The starting design is an 83-residue helical minibinder, modelled against the bacterial protein HigA.

Starting design: RVRLNIALMFLDLLEEGIVDPGGARDQLERFARGRIRDNPLVAATAQRFLDIADAEPDPERRRRALERLAREFERELERERRR

Target sequence: MDIFFKTKKLQKICSTKRAAVKELGPKGGKKLMQRLSELSAAITLSDISYLPPPRLHELSGNRKGQFSVDLDHPYRLLFIPANESIPMRDDGGMNKEKIDQIEISEIEDTH

In silico complex, binder last:
């Protein structure tokens, strides 16, 4: 997929293992680079597993439309679709088979 | 809005893989499959890395061969950016 970052800071953290490890520690940095590699190689968001290790899911409530994949506990990577039109299913849910662009919005500590 | 730099991320992965080929293997296999758009140099380099890591049992010879591969990638990447 095409990957964008909300900020230049996020891009810097995500561009090298060295920067990722500096921000998140050895385990967190390794997991971040692994998830970014998986997201980059995916054709669409439907290629990313809802099962561990990535455990892709959409957030609920006022965070609806945001997606999460796991990093090293307690961190997760948050992102939104970056497609010009948000692809929807007939039931009103997002059509992950048509999401091929994402924007990384946050590395979140879930404590 | 800023885009992920695939070439920089991959070069960083090559450098990490020289130190720890086993730890880099899963990510290198993803690049070698060629799913990352418009980057056949990355896919080819990833496959050559894996081939050297599997074929060369001597750690010092393996390290030197992988270092040469990373330098070749940097030169080819620079050549492509000039086009």
């Amino acid at each position: 997929m095409d990957i964008f970052f909300k900020t230049k800071k996020l891009q810097k953290i995500c561009s090298t293992k060295r920067a990722a490890v500096k921000e998140l520690g050895p385990k967190g940095g390794k997991k971040l680079m692994q998830r970014l590699s998986e997201l980059s190689a995916a054709i669409t968001l439907s290629d990313i597993s809802y099962l561990p290790p990535p455990r892709l899911h959409e957030l609920s409530g006022n965070r609806k439309g945001q997606f999460s994949v796991d990093l090293d506990h307690p961190y997760r990577l948050l992102f939104i679709p970056a497609n010009e039109s948000i692809p929807m299913r007939d039931d009103g849910g997002m059509n992950k088979e048509k999401i091929d662009q994402i924007e990384i919005s946050e590395i979140e500590d879930t404590h | 809005r800023v885009r992920l730099n695939i070439a920089l991320m991959f070069l960083d992965l090559l450098e990490e893989g020289i130190v720890d080929p086993g730890g880099a293997r899963d990510q290198l296999e993803r690049f070698a499959r060629g799913r990352i758009r418009d980057n056949p140099l990355v896919a080819a380099t990833a496959q050559r890395f894996l081939d050297i890591a599997d074929a060369e049992p001597d750690p010092e010879r393996r390290r030197r061969a992988l270092e040469r591969l990373a330098r070749e990638f940097e030169r080819e990447l620079e050549r492509e950016r000039r086009r």

The binder's N-terminal loop lies along a strand of HigA, with backbone hydrogen bonds from Val2 to target Phe5 and from Leu4 to target Ile3. Binder Arg1 and Arg3 both rest on target Phe4 and form salt bridges with target Glu103 and Asp2, respectively. In the binder's first helix, Met9 meets target Leu36, while Asp12 and Glu16 engage target Lys17. In its second helix and the following loop, Gln27, Arg30, Arg35 and Ile36 cover a helical patch formed by target Ser37, Ser40 and Ala41.

Nothing here is measured in a lab: the structures are predicted, and each effect is judged from the computed interface.

What does Ala70Lys, in the binder's fourth helix, do to the starting design?

The design ranks better, and Lys70 is carried forward. Neither alanine nor lysine keeps a steady contact with HigA here, so the contacts do not explain the gain.

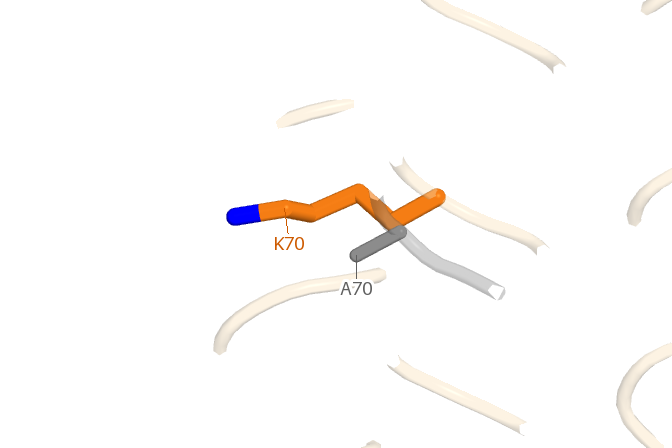
Ala70Lys, with the old side chain gray and the new one orange; target residues, blue in other close-ups, are too distant to be drawn. Dashes in these pictures mark polar contacts in a single prediction; the text follows the consensus of the predictions, so the two can differ.

How does the design fare with Leu4Trp in the N-terminal loop?

It ranks far worse, so Leu4 stays. The leucine pairs its backbone with target Ile3 and nestles against target Ile3 and Phe5. With tryptophan, the binder cannot be placed reliably on HigA. The double ring may be too bulky for this hydrophobic site.

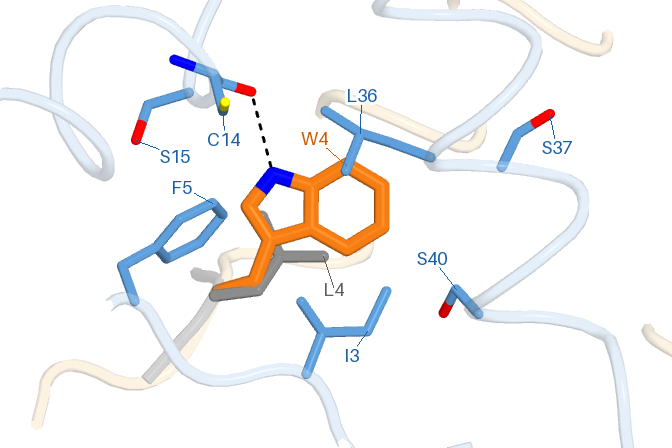
Leu4Trp among target Ile3, Phe5, Cys14, Leu36 and Ser40.

What about Arg3Tyr, one position earlier?

This is predicted to destabilize the complex greatly and is dropped. Binder Arg3 forms a salt bridge with target Asp2, lies against target Phe4 and hydrogen-bonds through its backbone to target Gln11. No dependable pose emerges with tyrosine, plausibly because a neutral ring cannot replace the charge pairing.

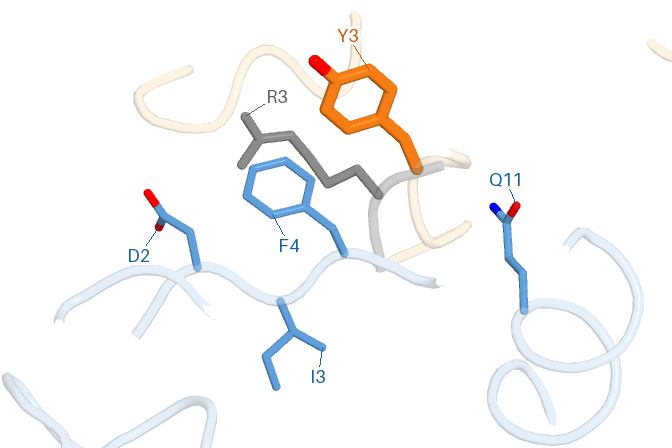
Arg3Tyr beside target Asp2, Ile3, Phe4 and Gln11.

Where does Arg37His, in the loop after the second helix, leave the design?

It ranks worse, and Arg37 is retained. In the best design so far, this arginine also forms a salt bridge with target Asp2. Histidine, shorter and mostly uncharged, makes no lasting contact. Binder Arg1 picks up a salt bridge with target Glu103, apparently without making up the loss.

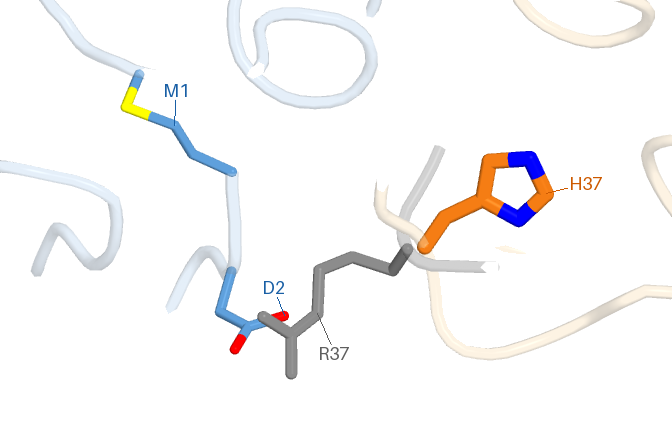
Arg37His near target Met1 and Asp2.

What follows from Val2Ile, which adds one carbon to the N-terminal loop?

The result ranks better and becomes the best design so far. Ile2 preserves the backbone hydrogen bond to target Phe5 and the packing against target Phe5, Lys8 and Gln11, and it also reaches target Thr7. The larger side chain probably fills this site more fully, although binder Met9 loses a contact with target Met33.

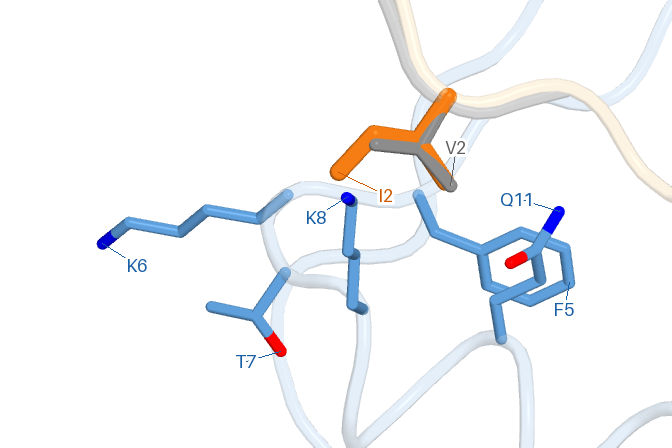
Val2Ile with target Phe5, Thr7, Lys8 and Gln11.

How does Leu8Glu/Arg30Ala/Phe31Leu, spanning the first two helices, compare?

It ranks far better, and all three substitutions are kept. Glu8 only grazes target Ser15 and Thr16, where Leu8 packs. Ala30 gives up arginine's hydrogen bond to target Ser37 and most of its contact with target Ala41. Leu31, however, settles against target Ser37, whereas Phe31 has no steady partner.

Elsewhere, binder Met9 and Gln27 gain packing against target Met33, and Gln27 hydrogen-bonds to that residue's backbone. Smaller side chains may let the second helix seat more closely, but no single substitution can be given the credit.

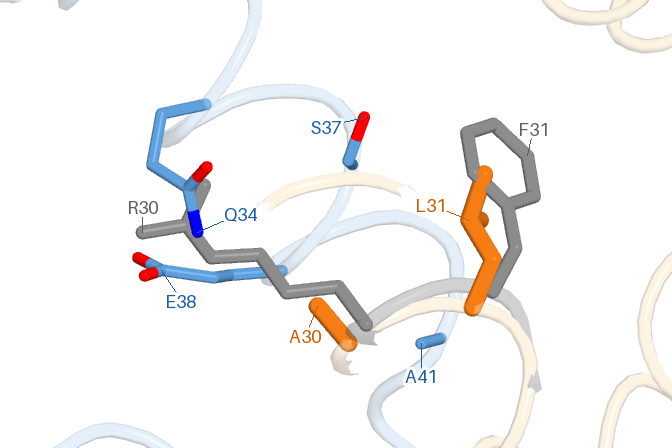
Arg30Ala and Phe31Leu near target Gln34, Ser37, Glu38 and Ala41, with the old binder laid onto the new pose.

What happens with Ile2Pro/Ala30Arg, which alters the N-terminal loop and returns arginine to the second helix?

The pair ranks far worse and is discarded. Pro2 keeps a backbone hydrogen bond with target Phe5 but no longer reaches target Thr7. Arg30 forms a salt bridge with target Glu38, while binder Gln27 loses its hydrogen bonds to target Met33, Gln34 and Ser37. These losses may outweigh the new charge pair, and either substitution could be responsible.

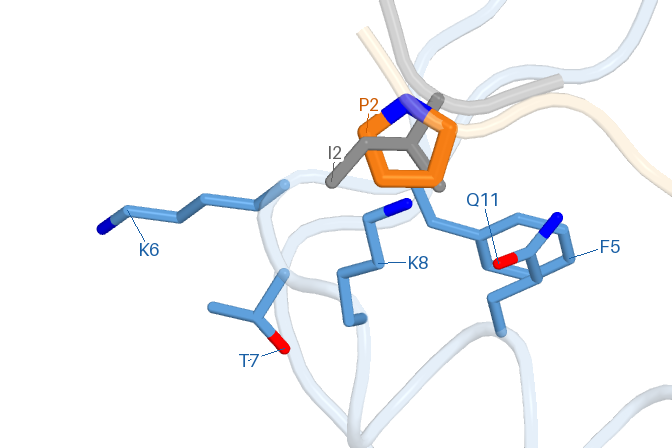
Ile2Pro alongside target Phe5, Thr7, Lys8 and Gln11.

What is the effect of Arg1Val/Asp12Gln/Ala30Lys, spread over the N-terminus and the first two helices?

A large destabilization of the complex is predicted, so none is adopted. Beforehand, binder Arg1 lies on target Phe4 and hydrogen-bonds to the backbone of target Ala82. Binder Asp12 touches target Thr16 and bonds to the backbone of target Lys17, while Ala30 only skims HigA. The variant has no trustworthy pose, leaving the cause unresolved.

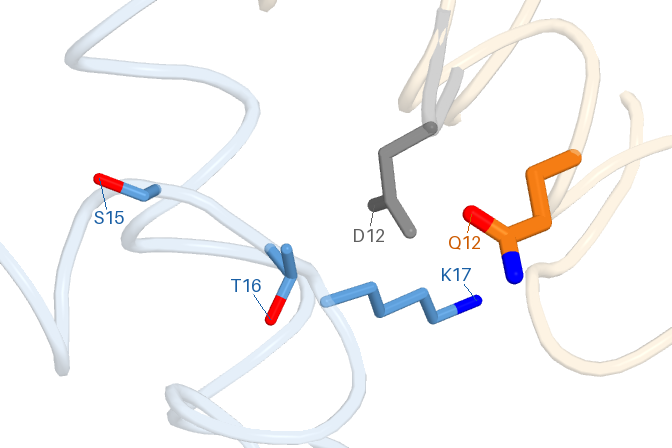
Asp12Gln near target Ser15, Thr16 and Lys17, with the variant laid onto the earlier design's pose.

How does Arg3Ile/Ile6Tyr/Asp38Phe, affecting two loops and the first helix, turn out?

It ranks far worse and is set aside, with no reliable placement on HigA. In the best design so far, Ile6 just brushes target Ser40, and Asp38 sits near the like charge of target Asp2. Removing that repulsion might seem helpful, but isoleucine cannot supply Arg3's salt bridge to the same aspartate. That loss would fit the Arg3Tyr result, though the new aromatic rings may also contribute.

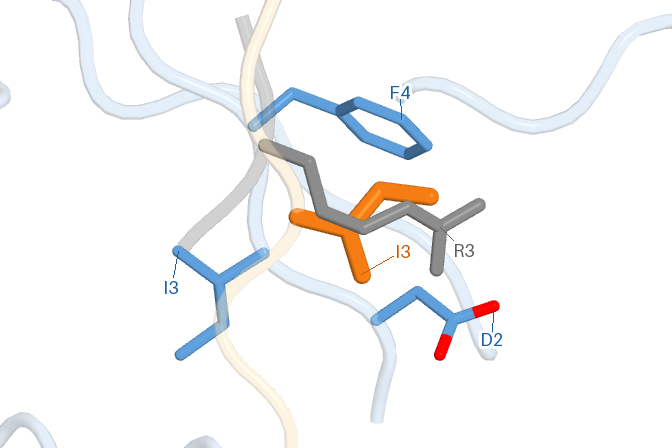
Arg3Ile next to target Asp2, Ile3 and Phe4.

What does Leu31Ser do in the second helix?

The design ranks far worse, so Leu31 remains. Leucine leans on target Ser37, and with serine the binder's position becomes uncertain. Since phenylalanine makes no steady contact here either, the site seems to suit a medium-sized nonpolar side chain, even though its partner on HigA is polar.

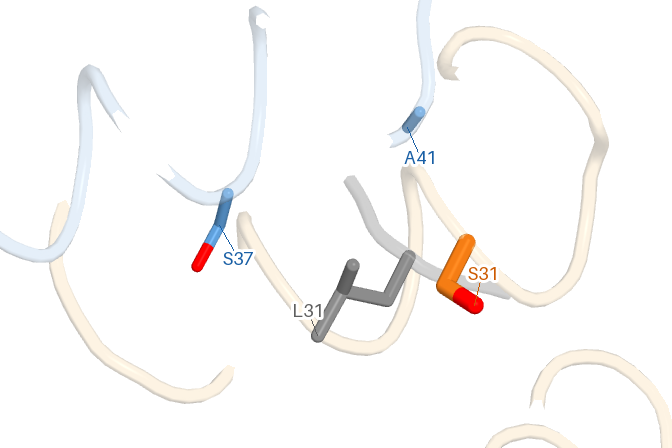
Leu31Ser by target Ser37 and Ala41, with the variant superimposed on the earlier design's pose.

How does the complex respond to Asp12Ala in the first helix?

It is predicted to be greatly destabilized, and Asp12 is kept. Alanine loses the packing against target Thr16 and the hydrogen bond to the backbone of target Lys17, which it now scarcely reaches. A carboxylate is well suited to accepting a backbone hydrogen bond at the start of a helix, which probably explains why a methyl group falls short.

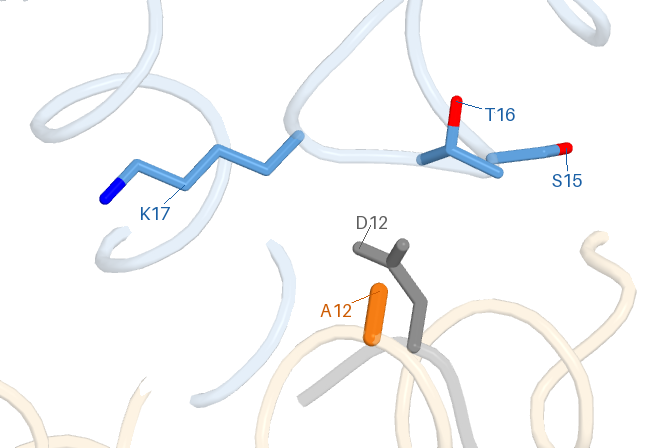
Asp12Ala facing target Ser15, Thr16 and Lys17.

What comes of Gln27Leu, which exchanges an amide for a hydrocarbon in the second helix?

This design ranks far worse and is not carried forward. Binder Gln27 packs against and hydrogen-bonds with target Met33, Gln34 and Ser37. Leucine still touches the latter two, but the hydrogen bonds disappear, and binder Leu31 comes away from target Ser37. The amide appears to position this helix in a way that packing alone does not.

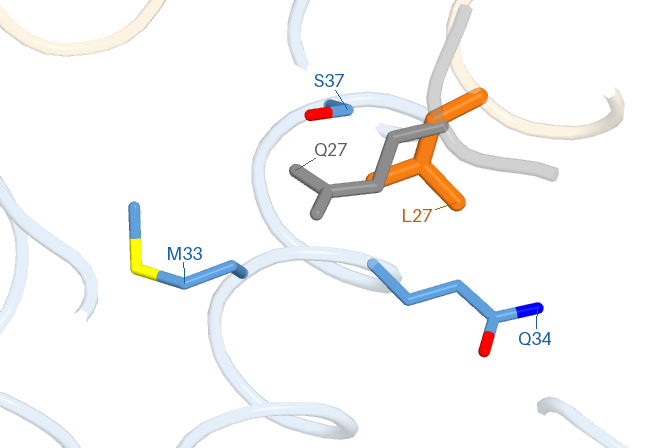
Gln27Leu against target Met33, Gln34 and Ser37.

And Asp12Tyr, which places an aromatic ring on the first helix?

It ranks far worse, leaving Asp12 in place. Tyrosine lies against target Lys17, Gly29 and Met33 but lacks aspartate's hydrogen bond to the HigA backbone. Binder Glu16 also stops packing against target Lys17, and binder Gln27 loses its hold on target Met33. With both a smaller and a larger replacement faring badly, aspartate's particular polar contact seems to matter more than the surface covered.

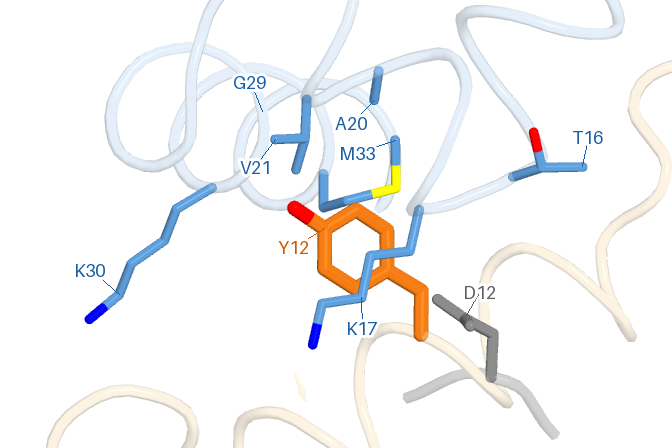
Asp12Tyr among target Thr16, Lys17, Gly29 and Met33.

Where does Gln27Ser/Ala30Lys, both in the second helix, rank?

Far worse than the best design so far, which stands. Serine only grazes target Gln34 and Ser37 and is probably too short to reproduce glutamine's hydrogen bonds. Lys30 gains packing against target Glu38, as does binder Asp12 against target Lys17. Losing Gln27 is a plausible cause, though the two substitutions are not separated.

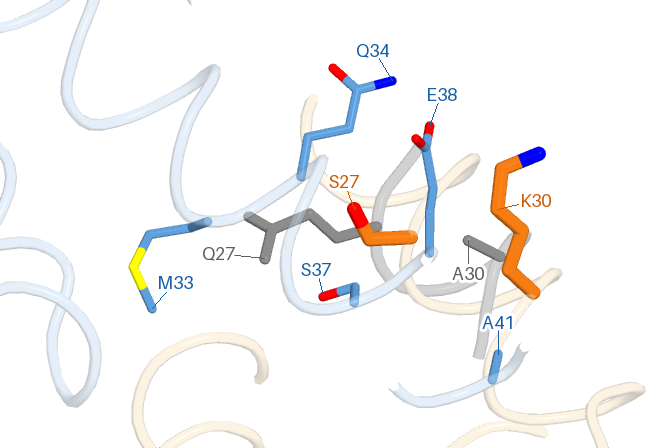
Gln27Ser and Ala30Lys with target Met33, Gln34, Ser37 and Glu38.

What results from Asn39Ala/Arg68Glu, in the loop after the second helix and in the fourth helix?

The pair is predicted to stabilize the complex, and both substitutions join the best design so far. Neither position has a persistent contact with HigA before or after, so the interface offers no explanation, and their separate contributions are unknown.

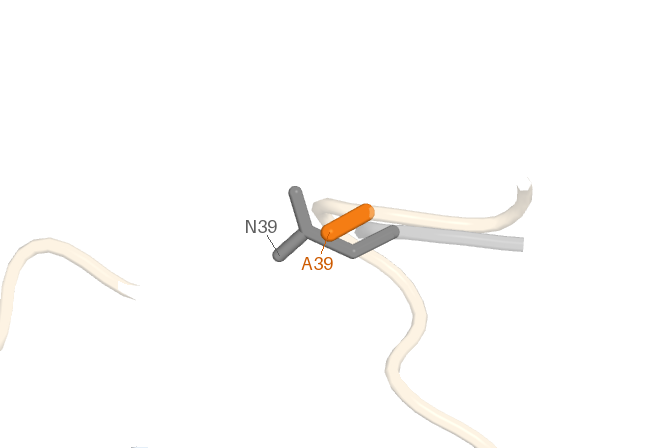
Asn39Ala, with no target residue near enough to be drawn.

How does Ile2Glu/Asp38Ala/Gln47Glu, in two loops and the third helix, fare?

It ranks worse and is not kept. Glu2 holds the backbone pairing with target Phe5 but loses touch with target Thr7. Ala38 removes the like charge near target Asp2, yet binder Arg37 loses its salbridge to that residue. Binder Arg1 also loses its hydrogen bonds to target Ala82 and Gln101, while position 47 has no steady contact in either form. The lost loop contacts may outweigh any relief of repulsion.

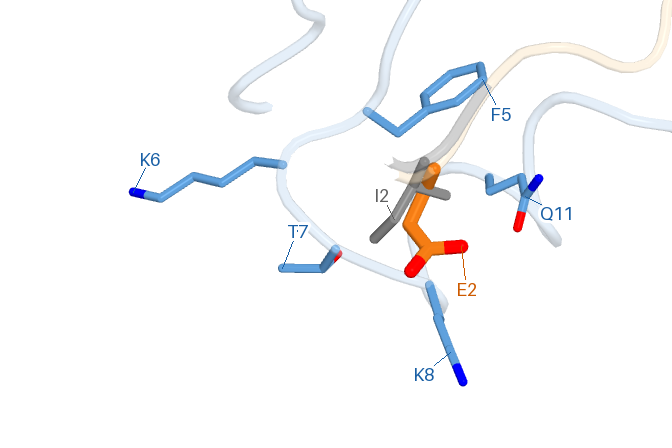
Ile2Glu beside target Phe5, Thr7, Lys8 and Gln11.

What happens when Leu4Tyr/Gln27Asn enlarges a loop residue and shortens one in the second helix?

The design ranks far worse, and both substitutions are dropped. Tyr4 retains leucine's contacts and extends to target Cys14 and Leu36. Asn27 keeps only packing against target Gln34, with none of glutamine's hydrogen bonds. Binder Arg1 gains packing against target Ala82 but loses its bond to target Gln101. The shorter amide probably lacks the necessary reach, although tyrosine's bulk may share the blame.

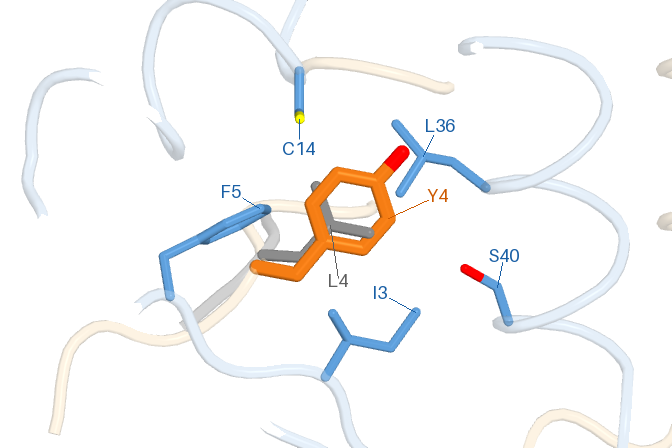
Leu4Tyr among target Ile3, Phe5, Cys14, Leu36 and Ser40.

What does Ile2Glu/Gln27Leu do across the N-terminal loop and second helix?

It is predicted to destabilize the complex greatly and is not adopted. Glu2 keeps its backbone hydrogen bond but stops packing against target Phe5 and Thr7. Leu27 touches target Ser37 and Glu38 without hydrogen bonding, and binder Asp12 and Leu31 lose packing. New contacts, including a salt bridge from binder Arg1 to target Glu103, apparently do not compensate. The outcome agrees with that of Gln27Leu alone.

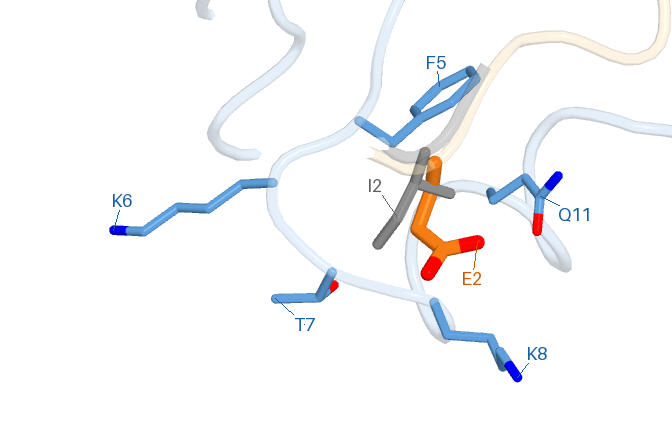
Ile2Glu near target Phe5, Thr7, Lys8 and Gln11.

The best design overall carries Val2Ile/Leu8Glu/Arg30Ala/Phe31Leu/Asn39Ala/Arg68Glu/Ala70Lys. It ranks far better than the starting design, and its interface is predicted with confidence.

Final design: RIRLNIAEMFLDLLEEGIVDPGGARDQLEALARGRIRDAPLVAATAQRFLDIADAEPDPERRRRALEELKREFERELERERRR

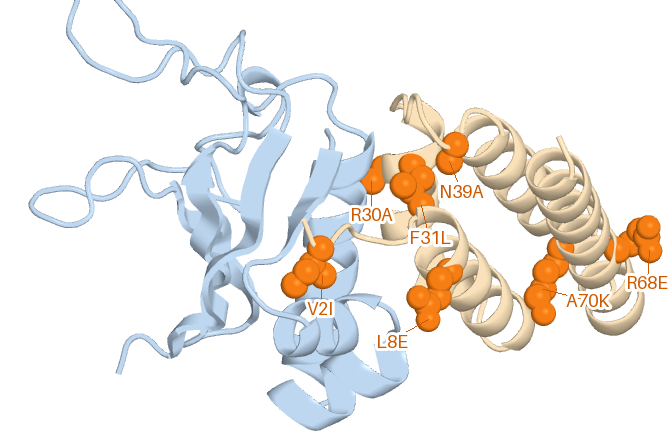
The whole final complex, with HigA pale blue, the binder pale orange and the side chains that differ from the start as orange spheres.

Against HigA, the predictions favor a binder whose N-terminal loop pairs its backbone with target Ile3 and Phe5, carrying isoleucine at position 2 and leucine at position 4. They favor arginines at binder positions 3 and 37 to meet target Asp2. Binder Arg1 adds packing against target Phe4, though its contribution is never isolated.

On the binder's helices, they favor Asp12 to accept a hydrogen bond from the backbone of target Lys17, Gln27 to reach target Met33, Gln34 and Ser37 with its long polar side chain, and Leu31 to rest against target Ser37. Binder Glu8 and the small Ala30 are supported only as part of a group, and the gains involving positions 39, 68 and 70 have no explanation in the contacts.

The predictions argue against tryptophan at binder position 4, serine at 31, and giving up the positive charge at 3 or 37. They also disfavor trading the hydrogen bonds of Asp12 or Gln27 for new packing, even when the replacement reaches parts of HigA that the original does not.